Nanobody mutations against an Actinomycetes glutaredoxin

The target is a glutaredoxin from Actinomycetes, a member of a family of small thiol-disulfide redox proteins.

Target sequence: MNGDDHPHHRAAEPQLVVYGTGWCPDVRRSRALLDEAGIAYTYVDLDADETATELVRQLQRGQRRVPTLLWPDGSFLVEPTDDQLRAHLDPRGRKPADLAG

Starting nanobody, 124 residues: AVQLQASGGGFVQPGGSLRLSCAASGFSSGFPYMGWFRQAPGKEREFVSYISLSDGSTYYADSVKGRFTISRDNSKNTVYLQMNSLRAEDTATYYCAKSPINFRYTNTGLALYWGQGTQVTVSS

Co-folded model of the target and the binder:
């Protein structure tokens, strides 16, 4: 026995939100990457959530492209490639949302 | 429809205490940060305190640290702000807010949802 897999140790802080719709292939691809990397996230279906849809439009100058991935520091990705998403998963590479204000 | 209902404001003498409440309804789990901003007349809205509903972490503006305590009751979808040792400069309209991101990064313009405020007036 190779010891227990303890996913509860890493699930204490679900800080990433993933916004998506239905059976969008890009949403499925980004979620699969996150799942394989063991990254906890909250999934929000924009078709069922007007409030989240308005947030996503605010981030995108009125568009609601998915997937949109939003971190607690306000950084976000819209329709990322897998390479862009992997790069952003390294906390050392993240940049907070515009702090120039 | 989402709602944030803030209550508990009032008139109090310096050194006194008040407890604010904010009840949330209709929000998805995509808005885990909940807390308080305040705005005095003629001033910009400023951050006061927030709590992460996902892990319970709390944060305070330097101006209120040690005097205010934020807490949550997840069974009631409610957060509380216990305000002790109140000062005249704490006089403001207090707004409850929820956000998908950490309030320290909202710069008051990205706290997506906030309700009508509750007035706190500290005067002798």
């Amino acid at each position: 026995m190779n010891g227990d897999d303890h996913p509860h140790h890493r699930a204490a802080e679900p800080q990433l939100v993933v916004y998506g719709t239905g059976w969008c292939p890009d949403v499925r691809r980004s979620r699969a990457l996150l799942d394989e990397a063991g990254i906890a996230y909250t999934y929000v279906d924009l078709d069922a959530d007007e409030t989240a849809t308005e947030l996503v439009r605010q981030l995108q100058r009125g568009q609601r492209r998915v997937p949109t991935l939003l971190w607690p520091d306000g950084s976000f990705l819209v329709e990322p490639t897998d390479d862009q998403l992997r790069a952003h998963l390294d906390p050392r590479g993240r940049k907070p949302a515009d702090l120039a204000g | 429809a989402v709602q944030l209902q803030a209550s508990g404001g009032g008139f109090v003498q310096p050194g006194g205490s008040l407890r604010l409440s904010c009840a949330a309804s209709g929000f998805s789990s995509g808005f885990p940060y909940m807390g308080w901003f305040r705005q005095a007349p003629g001033k910009e809205r400023e951050f006061v305190s927030y709590i992460s509903l996902s892990d319970g972490s709390t944060y305070y503006a330097d101006s209120v640290k040690g005097r205010f305590t934020i807490s949550r009751d997840n069974s009631k979808n409610t957060v509380y702000l216990q305000m002790n040792s109140l000062r005249a400069e704490d006089t403001a309209t207090y707004y409850c807010a929820k956000s998908p991101i950490n309030f320290r990064y909202t710069n008051t313009g990205l706290a997506l949802y906030w309700g009508q405020g509750t007035q706190v007036t500290v005067s002798s």

The target site combines a helix (Thr51, Leu55, Gln58, Leu59), strands (Val17, Tyr19, Thr42, Val44, Leu70, Gly74) and neighbouring loops (Ala11 to Gln15, Asp49, Pro72, Asp73, Leu99). Numbering runs sequentially along each chain and follows no antibody scheme. Every structure and binding outcome here comes from computation rather than experiment. Each mutant is built on the baseline, the best design so far, and compared with it.

1. If Y105R is made, binding to the target is likely to be poorer. The mutation replaces an aromatic ring in the binder's CDR3 with a flexible, positively charged side chain. Neither the starting design nor the mutant can be placed reliably on the target, so contacts cannot explain the loss. The starting design remains the baseline.

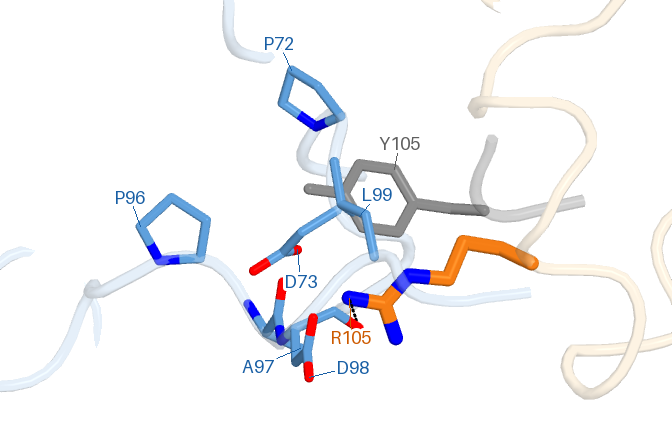
Y105R, with the old side chain in gray, the new one in orange, and target residues including Pro72, Asp73 and Pro96 in blue. Throughout, dashed lines are the polar contacts of just the one model drawn; the text counts only contacts that most of the models share.

2. With N107R and Y113F in place, the binder is predicted to underperform the baseline. Both lie in CDR3: one adds a positive charge, and the other removes a ring hydroxyl. The binding orientation is still uncertain, and the two effects cannot be separated. Neither mutation is kept.

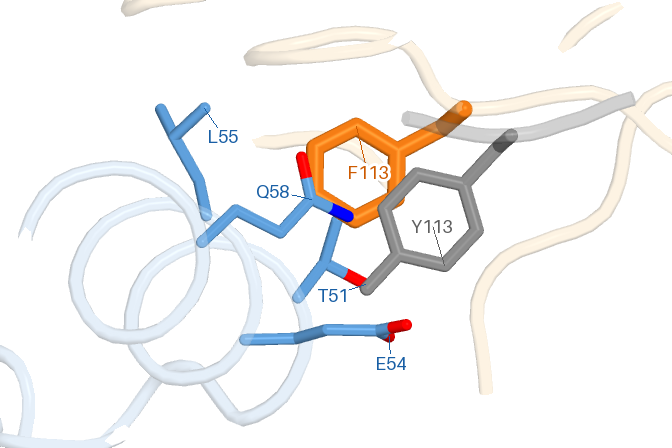
Y113F, with target residues Thr51, Glu54, Leu55 and Gln58.

3. Within the binder, the S28T change decreases predicted affinity for the target. Threonine keeps the hydroxyl at this CDR1 position and adds a methyl branch. With no dependable pose before or after, the cause is unclear, and Ser28 stays.

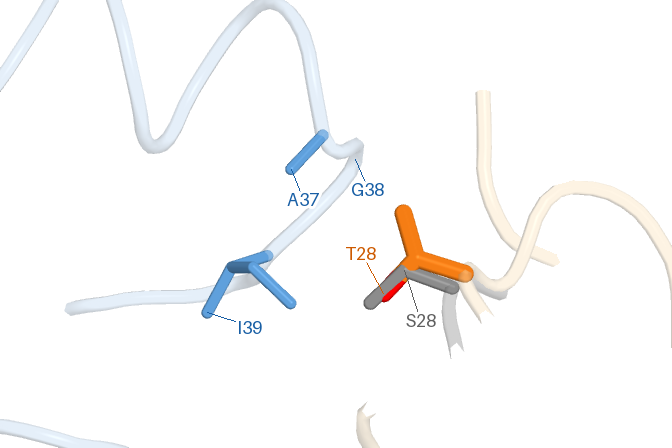
S28T, with the old binder laid onto the new pose, beside target residues Ala37, Gly38 and Ile39.

4. The N102L mutant is modelled as a better binder than the baseline. The design with Asn102 has no settled placement, whereas Leu102, in CDR3, rests against target Pro72 and forms a backbone-to-backbone hydrogen bond with it. That bond needs no particular side chain, so leucine plausibly helps by offering the proline ring a nonpolar surface in place of a polar amide. N102L is carried forward.

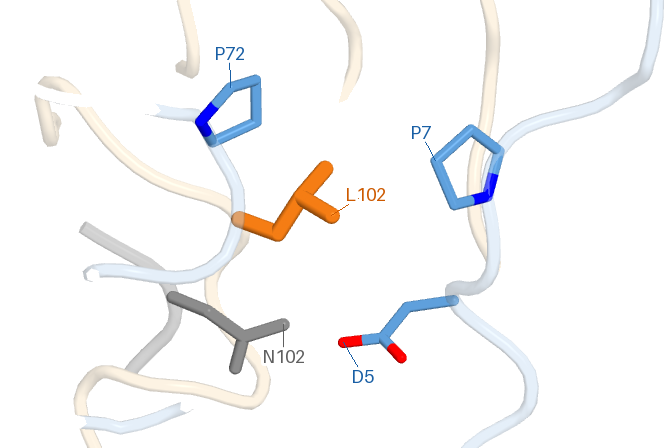
N102L, with target residues Asp5, Pro7 and Pro72.

5. In terms of predicted binding, F31L, D55G and Y105F together make the binder inferior to the baseline. In CDR1, Phe31 lies against target Thr51 and Leu55, which Leu31 only grazes. In CDR2, Gly55 gives up the aspartate's packing with target Ala12 and its hydrogen bond to Gln15. Phe105 keeps target Asp73 but loses Pro96 and Ala97. As the pose moves, binder Pro32 meets target Pro14 and binder Ser57 bonds to target Glu13, while binder Tyr33 and Ser54 lose their packing. Thinner contact in all three loops may explain the result, but no single mutation can be blamed. All are dropped.

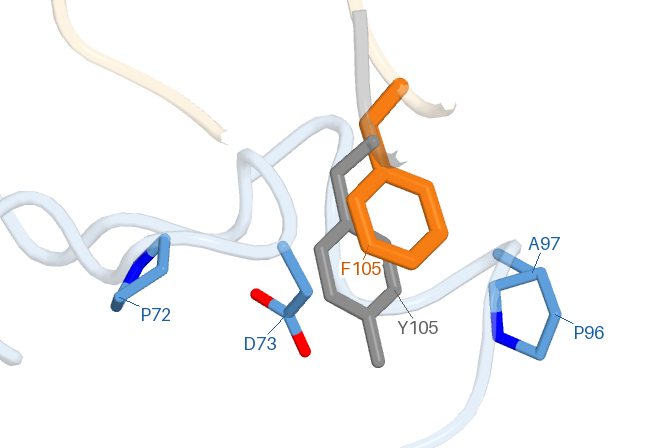
Y105F, with target residues Pro72, Asp73, Pro96 and Ala97.

6. Against the baseline, the pair G30A and D55G likely loses on binding. Ala30 in CDR1 packs against target Tyr19, which Gly30 only brushes. Gly55, however, again forfeits the contacts with target Ala12 and Gln15, and in the shifted pose binder Leu110 leaves target Gln58. D55G is a reasonable suspect, shared with the previous mutant, but it is not tested alone. The baseline stands.

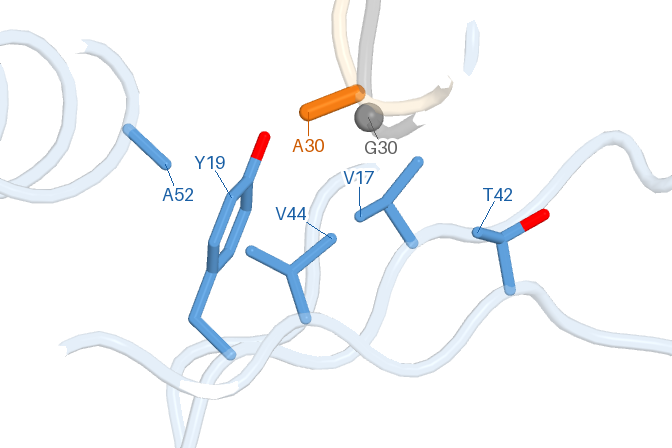
G30A, with target residues Val17, Tyr19, Thr42, Val44 and Ala52.

7. If G56L and A111L are made, binding is likely to be better. In CDR3, Ala111 hardly reaches target Leu55 and Gln58, whereas Leu111 settles among target Leu55, Leu59, Leu70 and Leu99. Position 56 in CDR2 makes no lasting contact either way. Burying a larger nonpolar side chain in this leucine cluster is the probable source of the gain, although the mutations arrive together. Binder Ser54 loses its packing with target Glu13, and binder Asp55 its hydrogen bond to target Gln15. Both mutations join the baseline.

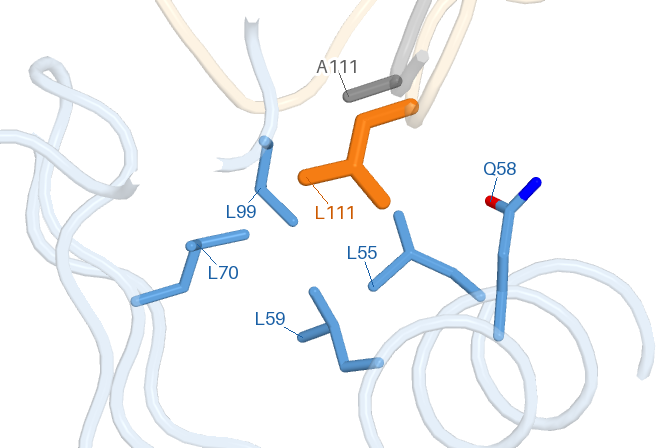
A111L, with target residues Leu55, Gln58, Leu59, Leu70 and Leu99.

8. With L56Y, L102M and L111T in place, the binder is expected to underperform the baseline. Tyr56 just reaches target Ala12, and Met102 preserves both the packing and the backbone bond with target Pro72. The conspicuous change is at Thr111, which is shorter and more polar than leucine, leaves the leucine cluster and only skims target Gln58. The pose adjusts and binder Leu110 picks up target Leu59, apparently too little to compensate. None of the three is kept.

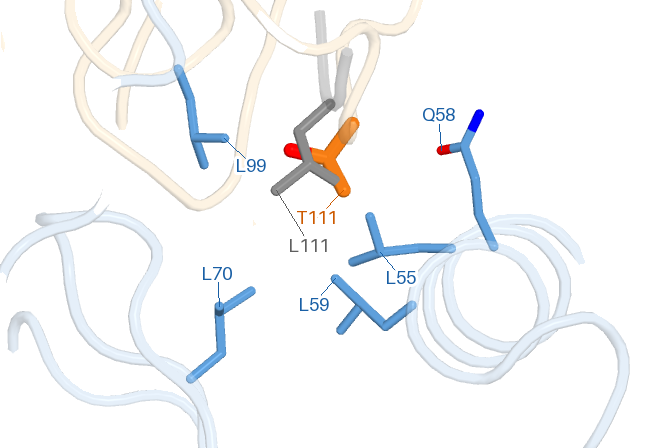
L111T, with target residues Leu55, Gln58, Leu59, Leu70 and Leu99.

9. Within the binder, the P32L, Y105F and Y113L changes increase computed affinity for the target. Pro32 in CDR1 has no stable contact, but Leu32 lies against target Val17 and Thr42. Phe105 meets target Asp73 as the tyrosine does. Leu113 gives up the tyrosine's packing with target Leu55 and only grazes Thr51, and binder Tyr33 loses target Pro72. The new nonpolar contact on the strands is the most plausible benefit, though it is not isolated. All three mutations are carried forward.

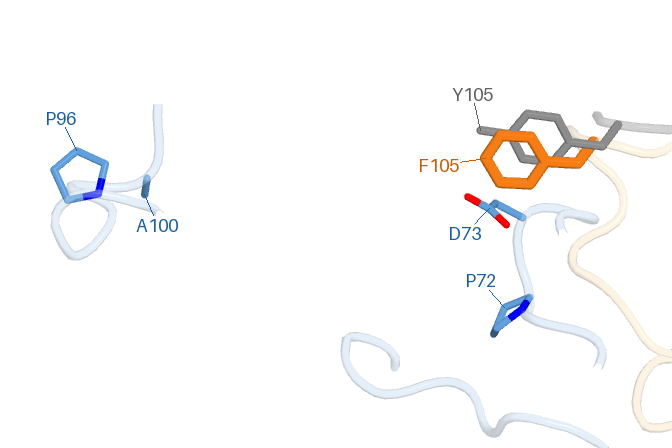
Y105F, with target residues Pro72, Asp73, Pro96 and Ala100.

10. The mutant carrying L102I and F105Y is predicted to be about as good a binder as the baseline. Ile102 keeps the backbone bond and packing with target Pro72 but loses Pro14, and either ring at 105 sits against target Asp73. The pose shifts, taking binder Leu32 off target Thr42. These conservative swaps seem tolerated as a pair, and the baseline retains Leu102 and Phe105.

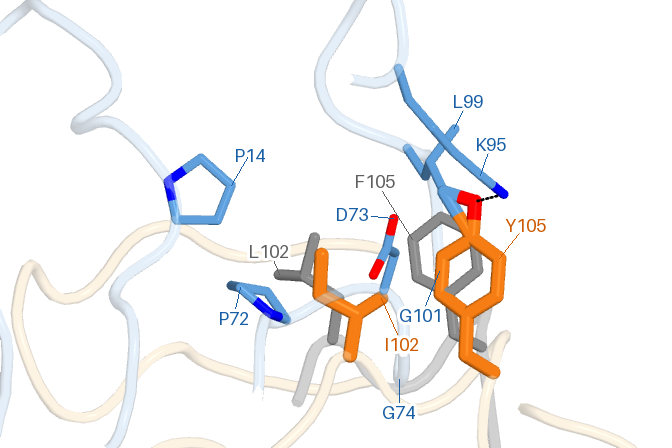
F105Y and L102I, with target residues including Pro14, Pro72, Asp73 and Gly74.

11. In terms of modelled binding, S28R, G30W and L102W make the binder far inferior to the baseline. Arg28 loses the serine's hydrogen bond to target Asp49 and its packing with Thr51. Where glycine makes only light contact, Trp30 spreads over target Tyr19, Val44 and the helix and bonds to Asp49. Trp102 holds target Pro72 and trades Pro14 for Asp73. The binder moves: its Leu113 gains target Leu55 as its Leu111 loses it, its Leu32 leaves target Thr42, and its Asp55 approaches the like-charged target Glu13. The added bulk may force a poorer overall fit despite the new contacts. The mutant is discarded.

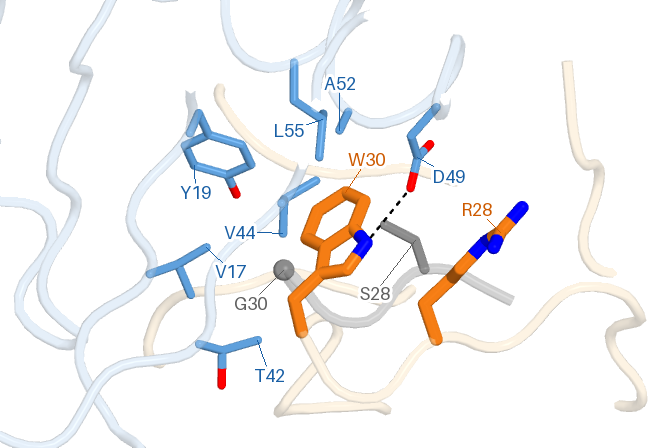
G30W and S28R, with target residues including Tyr19, Val44, Asp49 and Leu55.

12. Against the baseline, G109E likely ties on binding. Neither glycine nor glutamate at this CDR3 position makes a persistent contact with the target, which probably explains why the added charge matters so little. Gly109 stays.

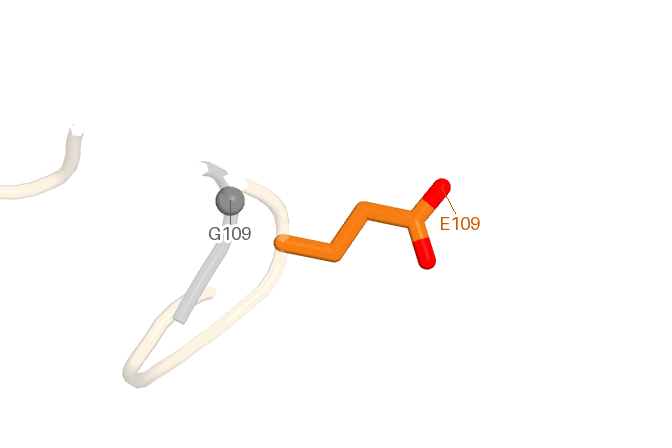
G109E, with no target residue close enough to be drawn.

13. If S29T and L56R are made, binding is likely to be comparable. Ser29 in CDR1 lightly touches target Tyr43, Val44 and Asp49, while Thr29 forms a backbone hydrogen bond to Asp49. Arg56, like the leucine it replaces, has no lasting partner. The new bond brings no evident net benefit, and the baseline is unchanged.

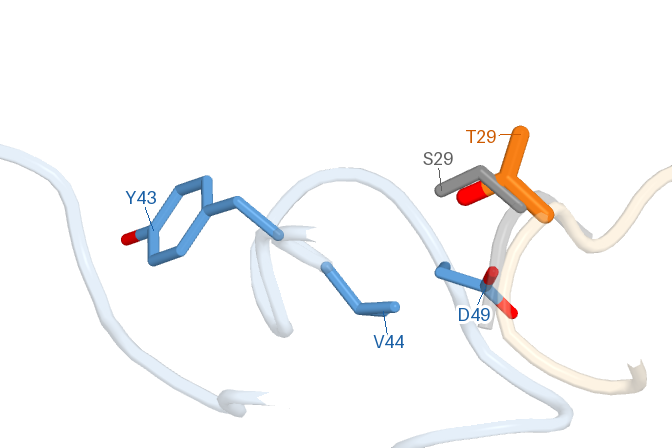
S29T, with target residues Tyr43, Val44 and Asp49.

14. With F31L and M34E in place, both in CDR1, the binder is predicted to outbind the baseline. Leu31 only brushes target Leu55, where Phe31 packs against both Thr51 and Leu55, and position 34 has no steady contact before or after. In the shifted pose, binder Leu32 gains target Glu13 and loses Thr42. These contacts do not explain the improvement, which may reflect how the loop sits. F31L also appears in the unfavorable mutant 5, so it cannot be called helpful by itself. Both mutations are kept.

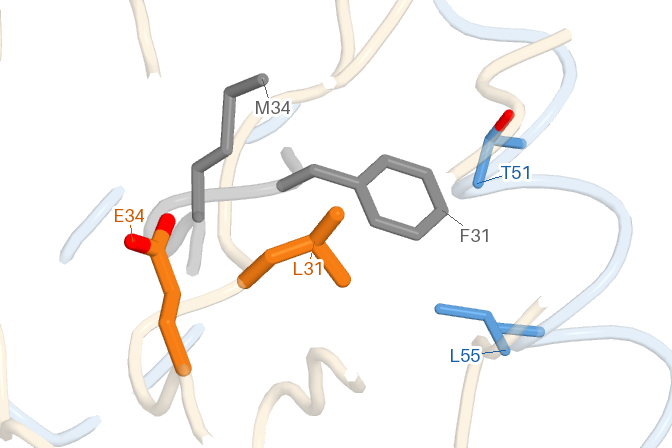
F31L and M34E, with target residues Thr51 and Leu55.

15. Within the binder, the F27N and S54Y changes decrease expected affinity for the target. Position 27 in CDR1 grazes target Asp49 in either form. In CDR2, Ser54 makes a backbone-to-backbone hydrogen bond with target Glu13 and packs against Gln15. Tyr54 lies against target His9, Glu13 and Gln15 and bonds to His9, but that backbone pairing disappears, as does the contact of binder Leu32 with Glu13. The ring may disturb a close fit along this loop, although F27N could also contribute. Neither is kept.

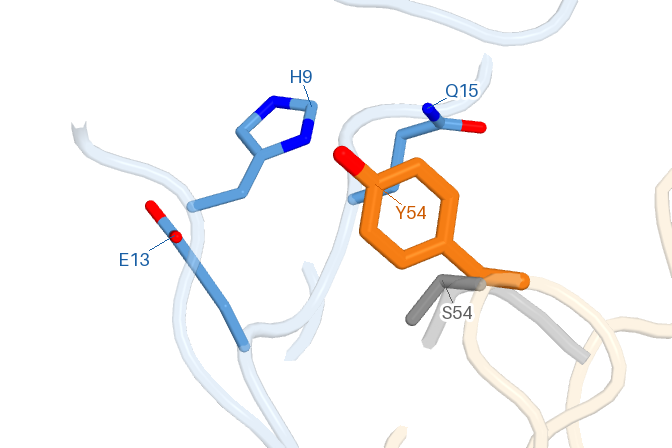
S54Y, with the old binder laid onto the new pose, beside target residues His9, Glu13 and Gln15.

16. The L111R mutant is computed to be a far worse binder than the baseline. Leu111 packs against target Leu55, Leu59 and Leu70 and makes a backbone hydrogen bond to Gln58, whereas Arg111 retains only a faint contact with Leu55. This single mutation isolates the position and suggests that the leucine cluster is a poor home for a charged side chain. Leu111 stays.

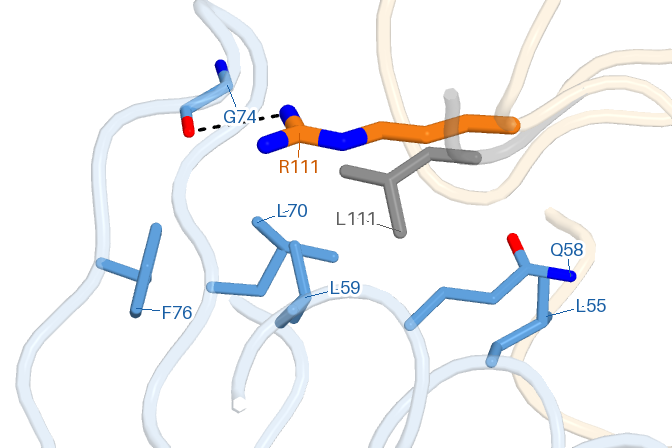
L111R, with target residues including Leu55, Gln58, Leu59 and Leu70.

The best design overall is mutant 14, which carries F31L, P32L, M34E, G56L, N102L, Y105F, A111L and Y113L. It is predicted to bind far better than the starting design, and its interface is modelled with confidence.

Final sequence: AVQLQASGGGFVQPGGSLRLSCAASGFSSGLLYEGWFRQAPGKEREFVSYISLSDLSTYYADSVKGRFTISRDNSKNTVYLQMNSLRAEDTATYYCAKSPILFRFTNTGLLLLWGQGTQVTVSS

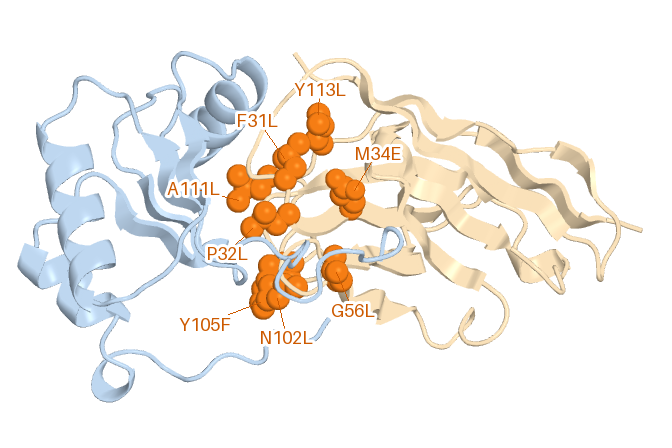
The whole final complex, with the target in pale blue, the binder in pale orange, and side chains that differ from the start as orange spheres.

For this target, the predictions favor nonpolar anchors in CDR3. The best supported are binder Leu111, on target Leu55, Leu59 and Leu70, and binder Leu102, which packs and pairs backbones with target Pro72; isoleucine also seems acceptable at 102. Binder Pro100 and Ile101 extend the cover over target Leu70, binder Leu110 meets target Gln58, and phenylalanine or tyrosine at 105 lies against target Asp73. In CDR1, leucine at 32 reaches target Glu13, Gln15 and Val17.

Around these anchors, the predictions favor small polar side chains and backbone hydrogen bonds. Binder Ser28 and Ser29 bond to target Asp49, binder Val2 to target Thr51, and the backbone of binder Leu53 and Ser54 to target Glu13. Binder positions 56 and 109 appear permissive. The main thing to avoid is arginine at 111, and probably a small polar residue there too. Combined mutations also argue, less firmly, against glycine at binder position 55, a large ring at 54, and simultaneous bulk at 28, 30 and 102, even when that bulk creates new contacts.